How does a small protein grip a surface where greasy side chains lie among positive charges? That is the problem posed by this site on celC, a cellobiose phosphotransferase system protein from Candidatus Accumulibacter. Its helices expose leucines, isoleucines and a tyrosine, and a binder has to cover these while leaving the neighboring arginines and lysines with water or a polar partner.

The target's sequence is: MPDASSKVKTSLVAAGKRLAICADDFGMSAGINAGILELARLGRLSAVSCLVQGPALSEQVSLLALLPVDIGLHLNFTEAFVRGQFCFSLPRLISACYLKQLPKSLITATIDSQLDGFETRFGRPPDFIDGHQHVHQLPLIREQLLECIAQRYPTRSLWLRSTQTARHLTVDRGKRLKARIIACLGARTMRRLADAQGLPMNRHLLGVYGFSASPEEYRRMLMSWFVDAADGDLLMCHPASAIEAGDPIGQQRIRELSVFADSRFPYWIEQHRLTISRLSRAA

We start from this 68-residue minibinder: DDDDDLDEMFDPFEDFLDNFGGEPDKNILKNLEYFKKHGNPEAFPKFLEDFFDLFDDDDFFDFRRRRR

Predicted starting complex, target first:
Amino acid sequence: MPDASSKVKTSLVAAGKRLAICADDFGMSAGINAGILELARLGRLSAVSCLVQGPALSEQVSLLALLPVDIGLHLNFTEAFVRGQFCFSLPRLISACYLKQLPKSLITATIDSQLDGFETRFGRPPDFIDGHQHVHQLPLIREQLLECIAQRYPTRSLWLRSTQTARHLTVDRGKRLKARIIACLGARTMRRLADAQGLPMNRHLLGVYGFSASPEEYRRMLMSWFVDAADGDLLMCHPASAIEAGDPIGQQRIRELSVFADSRFPYWIEQHRLTISRLSRAA
Amino acid sequence: DDDDDLDEMFDPFEDFLDNFGGEPDKNILKNLEYFKKHGNPEAFPKFLEDFFDLFDDDDFFDFRRRRR
């Protein structure tokens, strides 16, 4: 059945708010892949961000490509998936970017290899680009990313993740502070540069928390994000159906999956007058 | 541009430390102030390492995400 909500709600201008929902880290493990595929099949996601260097990517790319979601590059500078790959810890990367101590050729090679990998695996450019741990917005990286996009895709529109955050979220102060920290690390400049290049972005980012919550606590945070959501917002999530050894948020991924897979989830979306929508289809 | 203003960039970090439920290590604050006053390249990464160690469950800030 075609997505009746996109046909009907587009014609009813005042009907509701369009929310993109993105699951991150596809390709990192089989459990993450399986959880993301489950939620995409249930219609709970509109975007999936992929680690193209991840050890589990090649196994299930064809399955993901059949689903009605935006498929993006989750740009990686901080996970050591490939032997000899450039990789920094996040504090070292942030420091090097802000102190202008990261060579341009290294940044360009890292971005190009991941875009090449994406195109090889999916047979097309990404629908969007973001960054693992939001590194795509950092100084030096953001400028080279935008230059690579202009060179590779001069006539193709893709969207970029904004980490900008609303001033008055209903989640507790600690979560609001975490969102502000993420945004202060480059969100405003990233938006300015993307706008200058005609690249769309989500309005605000939702879904920032400490990755430690019971399923019921997570459900309550999710309802708070649904209340706060505005048209064009992006909610990120990190589901999985199995815990990978050494994954520091592995248990929390299981809890997120359980909430997103709840049979009441479509009711929660409708109750908050939301429509799950793909940002690539925002016309 | 305003995004690269180091004083304004650090406001959320200082706000977090001011509202942290425990007492943060004084070296965190010293490294931040030393970097802000002198631009010492070693103080900034050290501050970030210590700050991010305060985050227990942090996909965004997880430095120990790798195995071993």

The binder's first helix lies against target Tyr98, Ile181, Cys184 and Leu185. Its second touches target Leu99, and its third covers target Pro91, Ile94 and Ser95. Every structure here, and every verdict on whether a mutation helps, hurts or leaves binding alone, is computed rather than measured.

Q: Where does the binder mutant Asp15→Tyr + Asp58→Leu stand relative to the starting design, our running best?

A: Far behind in predicted binding. Asp15, in the first helix, forms a salt bridge with target Arg180, while Asp58, in a loop, only grazes target Gly210 and Phe211. The mutant gives up both charges and cannot be placed reliably on the target. The lost bridge is a plausible cause, though this pair cannot apportion the blame.

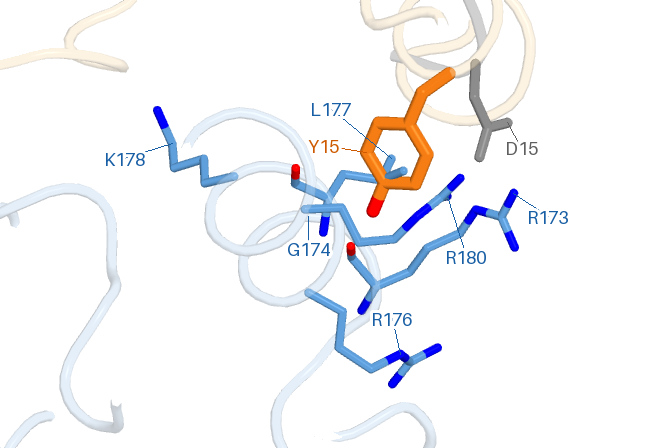
Asp15→Tyr laid onto the earlier pose near target Arg173, Leu177 and Arg180, with the old side chain gray, the new one orange and target residues blue. The close-ups each come from a single predicted structure, whose polar contacts are dashed; the text goes by what most predictions agree on, which may be fewer bonds.

Q: Does Asp15→Ser outperform the running best at binding?

A: No, it is predicted to underperform. Serine is small and polar but cannot form a salt bridge with target Arg180, and again the binder's placement is uncertain. Since a small replacement also fails, the missing charge probably matters.

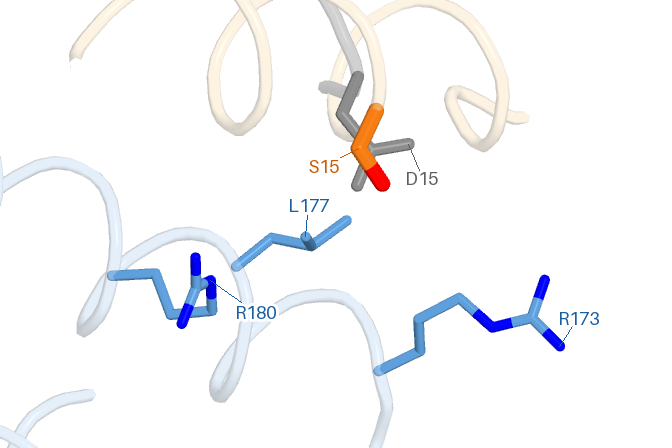
Asp15→Ser beside target Arg173, Leu177 and Arg180.

Q: After Asp59→Pro, how well does this binder bind?

A: About as well as before, by prediction. This loop aspartate has no lasting partner, whereas proline rests against target Phe211, Pro248 and Ile249. Binder Asp58 gains a salt bridge to target Lys178, but binder Phe55 leaves that lysine and binder Leu48 leaves target Ser95. Gains and losses may cancel, and we keep the starting design.

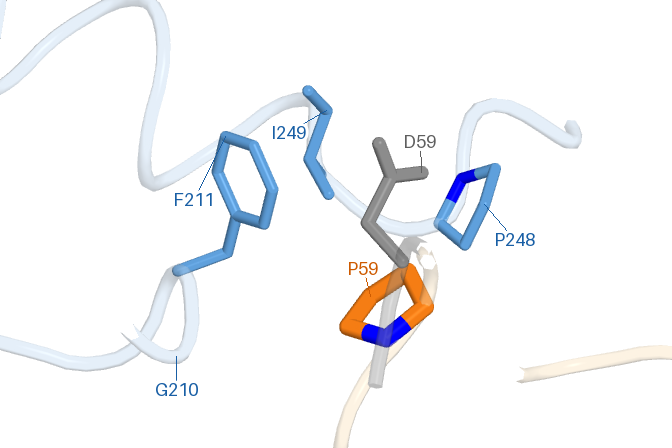
Asp59→Pro near target Phe211, Pro248 and Ile249, with the old binder laid onto the new pose.

Q: Could Arg64→Phe boost the binder's affinity for the target?

A: No, it is expected to reduce binding sharply. Arg64 sits in the binder's tail without a steady hold on the target, yet putting an aromatic ring there leaves no trustworthy bound arrangement. The contacts do not explain this result.

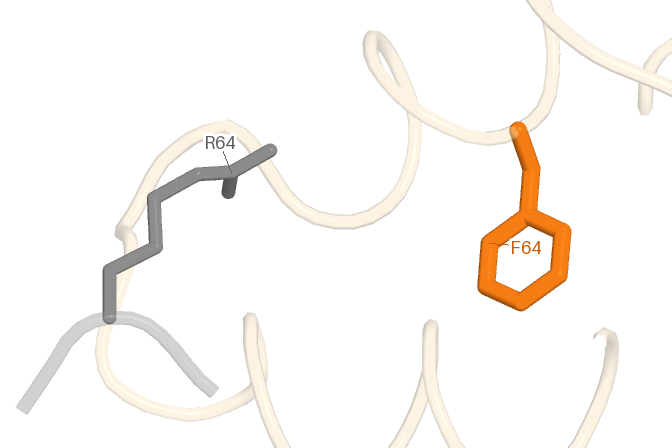
Arg64→Phe laid onto the earlier pose, with no target residue close enough to draw.

Q: After Asp5→Glu + Phe63→Leu, does the binder hold the target more or less tightly?

A: More tightly, the prediction says. Asp5, in the first helix, has no regular partner. Glutamate, one methylene longer, forms a salt bridge with target Arg142, hydrogen-bonds to target Tyr98 and Thr189, and leans on that tyrosine. Binder Met9 also picks up target Cys184, while loop position 63 stays free with either residue. The new polar network is a tempting explanation, but neither mutation is tested alone. Both enter the running best.

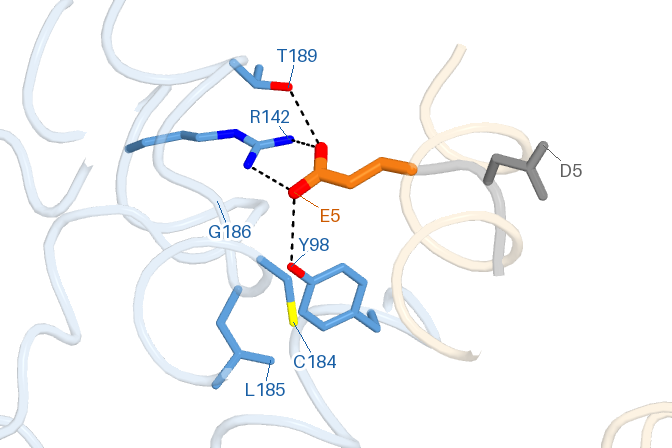
Asp5→Glu among target Tyr98, Arg142, Gly186 and Thr189.

Q: Is Glu49→Phe predicted to be an improvement on the running best?

A: No, it is a large step backward. Glu49, in the third helix, lies against target Pro91 and pairs with target Arg92. Phenylalanine could in principle cover a proline, but it cannot balance the arginine's charge, which may be why this mutant finds no dependable position.

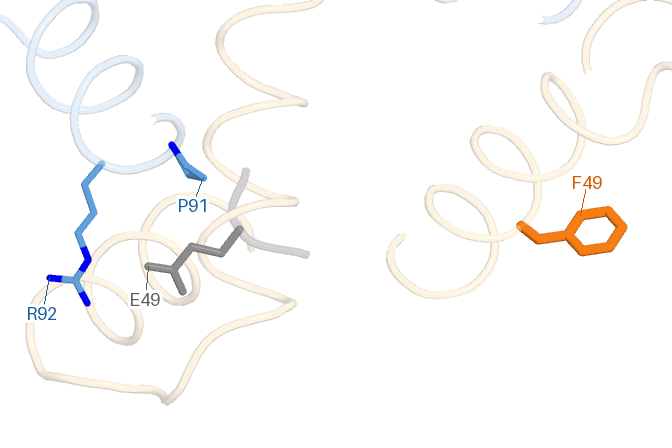
Glu49→Phe laid onto the earlier pose beside target Pro91 and Arg92.

Q: Where does Pro45→Leu stand against the running best?

A: Ahead, in computed binding. Pro45, also in the third helix, touches only target Ser95. Leucine keeps that contact and reaches target Pro91 and Arg92, while binder Pro41 settles onto target Leu99. The longer nonpolar side chain likely fills the space better, and removing a proline may also suit the helix. We carry Leu45 forward.

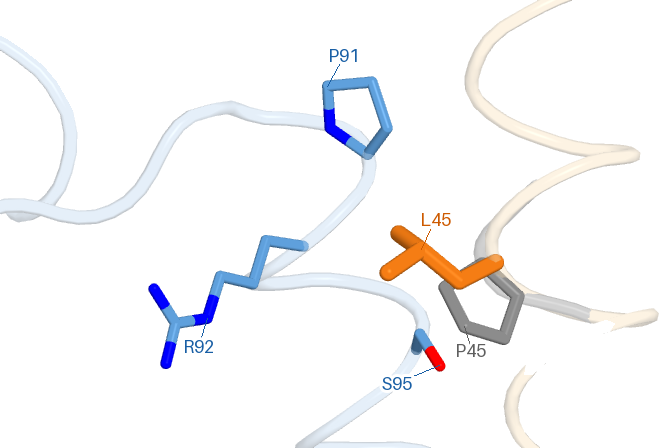
Pro45→Leu with target Pro91, Arg92 and Ser95.

Q: Does Phe44→Tyr outperform the running best?

A: No, it underperforms by a wide predicted margin. From the third helix, Phe44 nestles among target Ser95, Tyr98 and Leu99. Tyrosine adds only a hydroxyl, yet no convincing complex emerges. Perhaps that group lacks room, or would have to shed water without finding a hydrogen-bond partner.

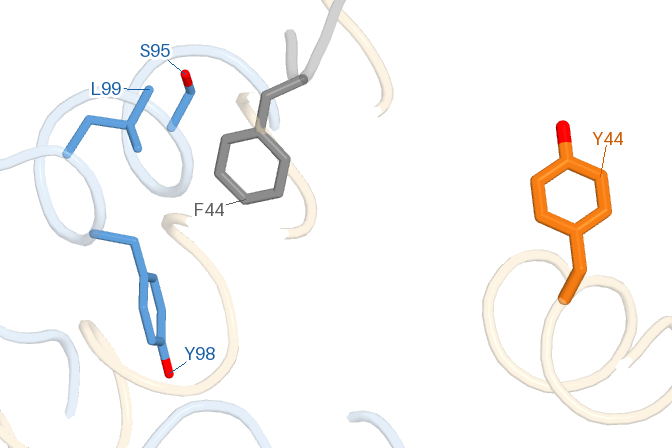
Phe44→Tyr laid onto the earlier pose near target Ser95, Tyr98 and Leu99.

Q: After Phe60→Glu, how well does the binder bind?

A: About as well as before, as modelled. In the loop, Phe60 lies against target Lys178. Glutamate makes a salt bridge with that lysine, a hydrogen bond to target His134 and a backbone hydrogen bond to target Gln133, and it touches target Ile182 and Phe211. But the binder shifts, bringing its Asp59 near target Asp25. That repulsion and the cost of burying charge may offset the gains, and Phe60 stays.

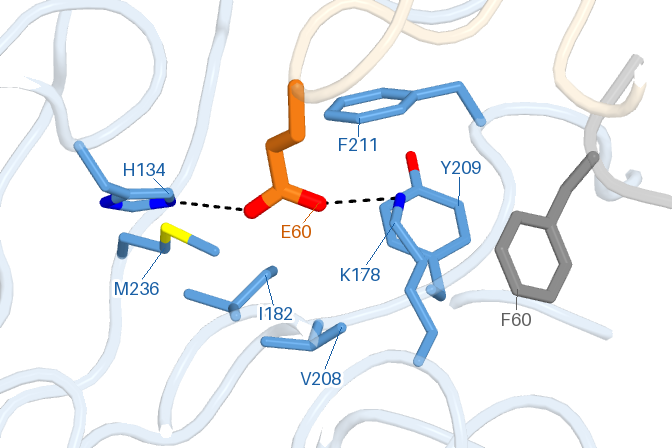
Phe60→Glu near target His134, Lys178, Ile182 and Phe211, with the old binder laid onto the new pose.

Q: Could Pro12→Val strengthen the binder's hold?

A: Yes, it is predicted to boost binding. Pro12, in the first helix, meets target Arg180 and Cys184, and valine adds target Ile181. Elsewhere, binder Asp2 gains a salt bridge to target Arg142 while nearing the like-charged Glu143, and binder Phe13 loses target Leu185. Fuller nonpolar coverage and a restored backbone NH could both contribute. Val12 joins the running best.

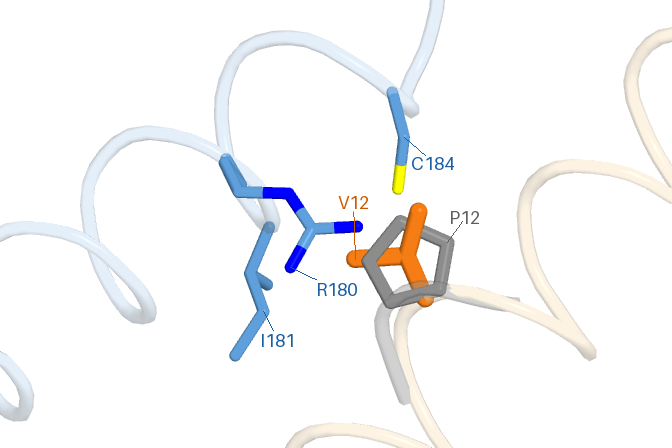
Pro12→Val against target Arg180, Ile181 and Cys184.

Q: After Leu63→Gly, is binding tighter or looser?

A: Apparently neither; computed binding looks unchanged. Leu63 has no stable contact, glycine merely brushes target Pro248, and binder Phe55 slips off target Ile181. The leucine side chain seems to add little directly, but with nothing gained we retain it.

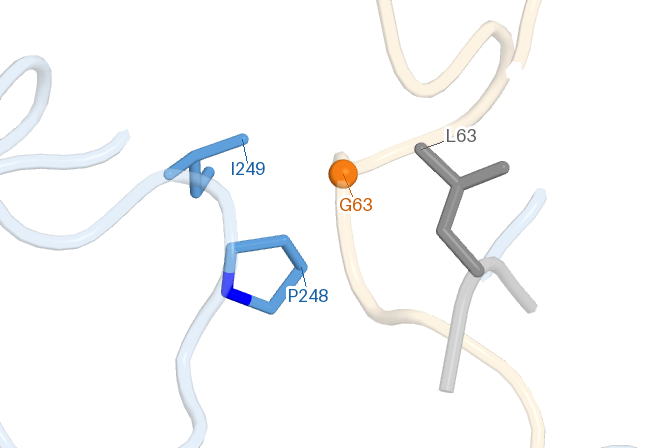
Leu63→Gly near target Pro248 and Ile249, with the old binder laid onto the new pose.

Q: Is Phe20→Tyr predicted to improve on the running best?

A: No, they are roughly equal. Neither ring engages the target from this loop, although binder Phe13 and Phe52 pick up target Leu185 and Leu90, respectively. The hydroxyl that is so costly at position 44 is tolerated here, presumably because it lies outside the interface. We keep Phe20.

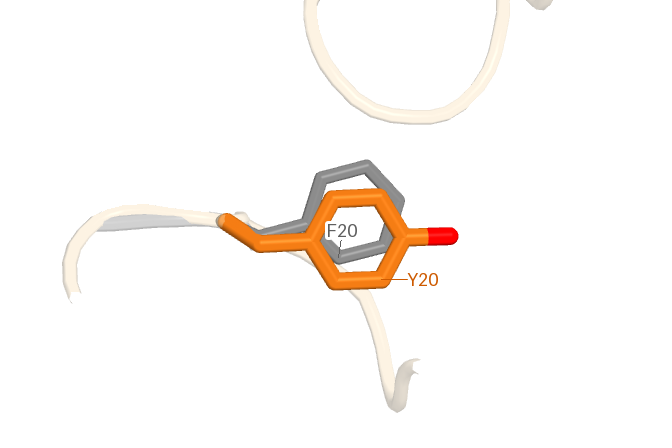
Phe20→Tyr, with no target residue near enough to show.

Q: Where does Asn19→Glu stand relative to the running best?

A: Level with it in predicted binding. Asn19, at the end of the first helix, hydrogen-bonds to target Arg173. Glutamate turns that into a salt bridge and touches target Leu177, while binder Glu5 loses a hydrogen bond to the backbone of target Gly186. Trading one polar interaction for another apparently earns little, so Asn19 remains.

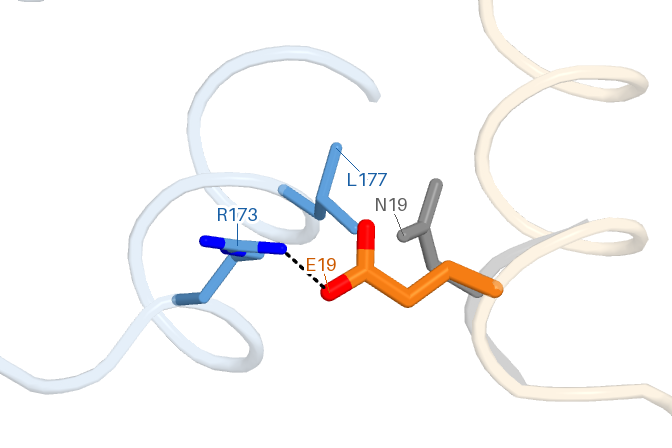
Asn19→Glu beside target Arg173 and Leu177.

Q: Does Asp56→Ala outperform the running best?

A: No, they are predicted to perform alike. The binder shifts on the target, but neither residue makes a lasting contact from this loop position. The charge seems dispensable, and the running best stands.

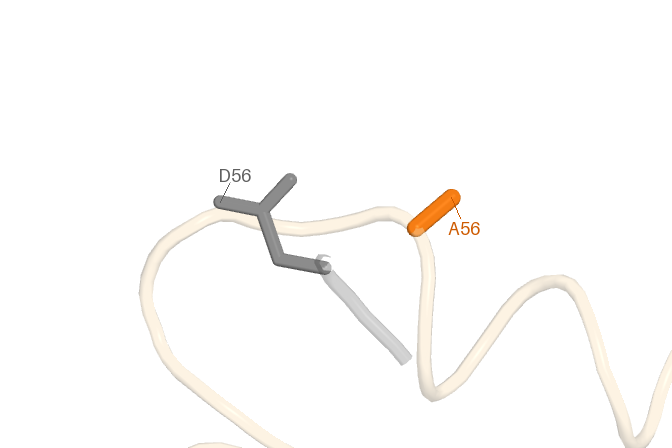
Asp56→Ala, with no target residue within drawing range.

Q: After Glu5→Asp + Asp58→Glu, how well does the binder bind?

A: About as well as before, by computation. The shorter Asp5 loses the hydrogen bonds to target Tyr98, Thr189 and Gly186, but still pairs with target Arg142 and touches target Tyr98, now along with Pro139. Glu58 rests on target Gly210 and Ser212, whereas Asp58 only skims Phe211 and Ile249. The binder moves, its Asp2 leaving target Arg142 and Glu143 and its Met9 leaving target Cys184. Either acid may serve at position 5, or Glu58 may be compensating. Neither mutation is kept.

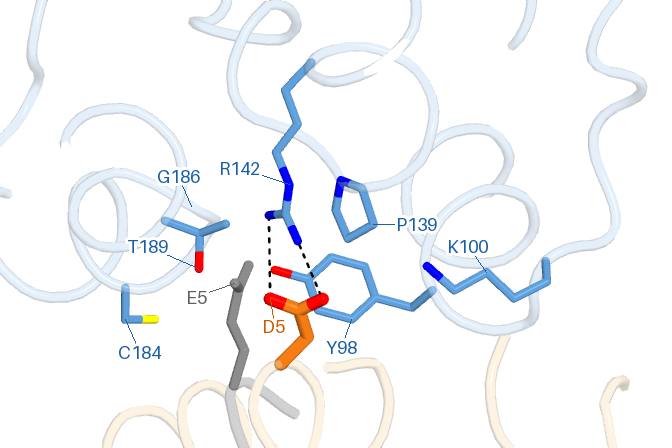
Glu5→Asp among target Tyr98, Pro139, Arg142 and Thr189.

Q: Could Asp57→Asn raise the binder's affinity?

A: No, binding is expected to stay level. Neither the acid nor the amide holds the target from this loop. Binder Phe13 and Phe52 again reach target Leu185 and Leu90 without evident benefit, and Asp57 stays.

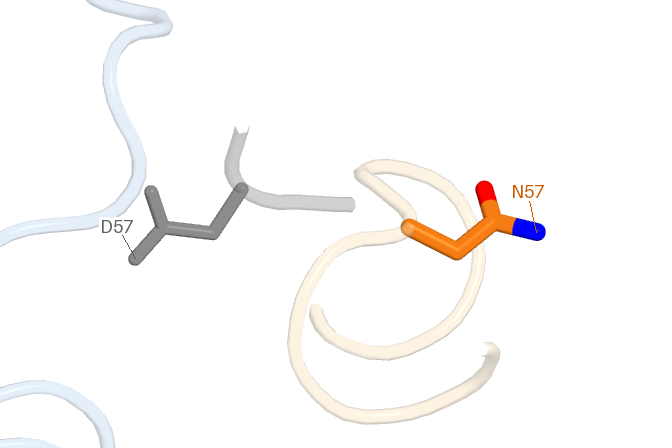
Asp57→Asn with the old binder laid onto the new pose and no target residue close enough to draw.

The best design overall carries Asp5→Glu + Pro12→Val + Pro45→Leu + Phe63→Leu. It is predicted to bind far better than the start, and its interface is modelled with confidence.

Its sequence is: DDDDELDEMFDVFEDFLDNFGGEPDKNILKNLEYFKKHGNPEAFLKFLEDFFDLFDDDDFFDLRRRRR

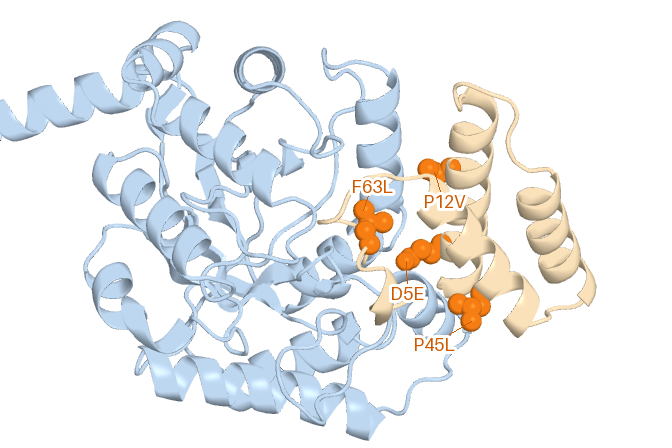
The final complex, with the target pale blue, the binder pale orange and the side chains that differ from the start as orange spheres.

So what does this target want? The predictions favor a nonpolar center supplied mainly by two helices. Binder Val12, Phe13, Phe16 and Phe51 gather around target Ile181, binder Leu6 and Met9 cover target Tyr98, and binder Phe44, Leu45, Leu48 and Phe52 line the target helix from Pro91 to Leu99. At positions 12 and 45, branched aliphatic side chains are preferred to proline, and at 44, phenylalanine is preferred to tyrosine.

Around that center, the predictions favor acids facing the target's arginines: binder position 5 toward Arg142, 15 toward Arg180 and 49 near Arg92, although that last salt bridge is absent from the final model. They argue against removing the charge at 15, adding a hydroxyl at 44, or placing phenylalanine at 49 or, for unclear reasons, 64. Extra contacts from loop positions 59 and 60 bring no predicted gain, so the favored course is to fill out the helical packing while preserving its charged rim.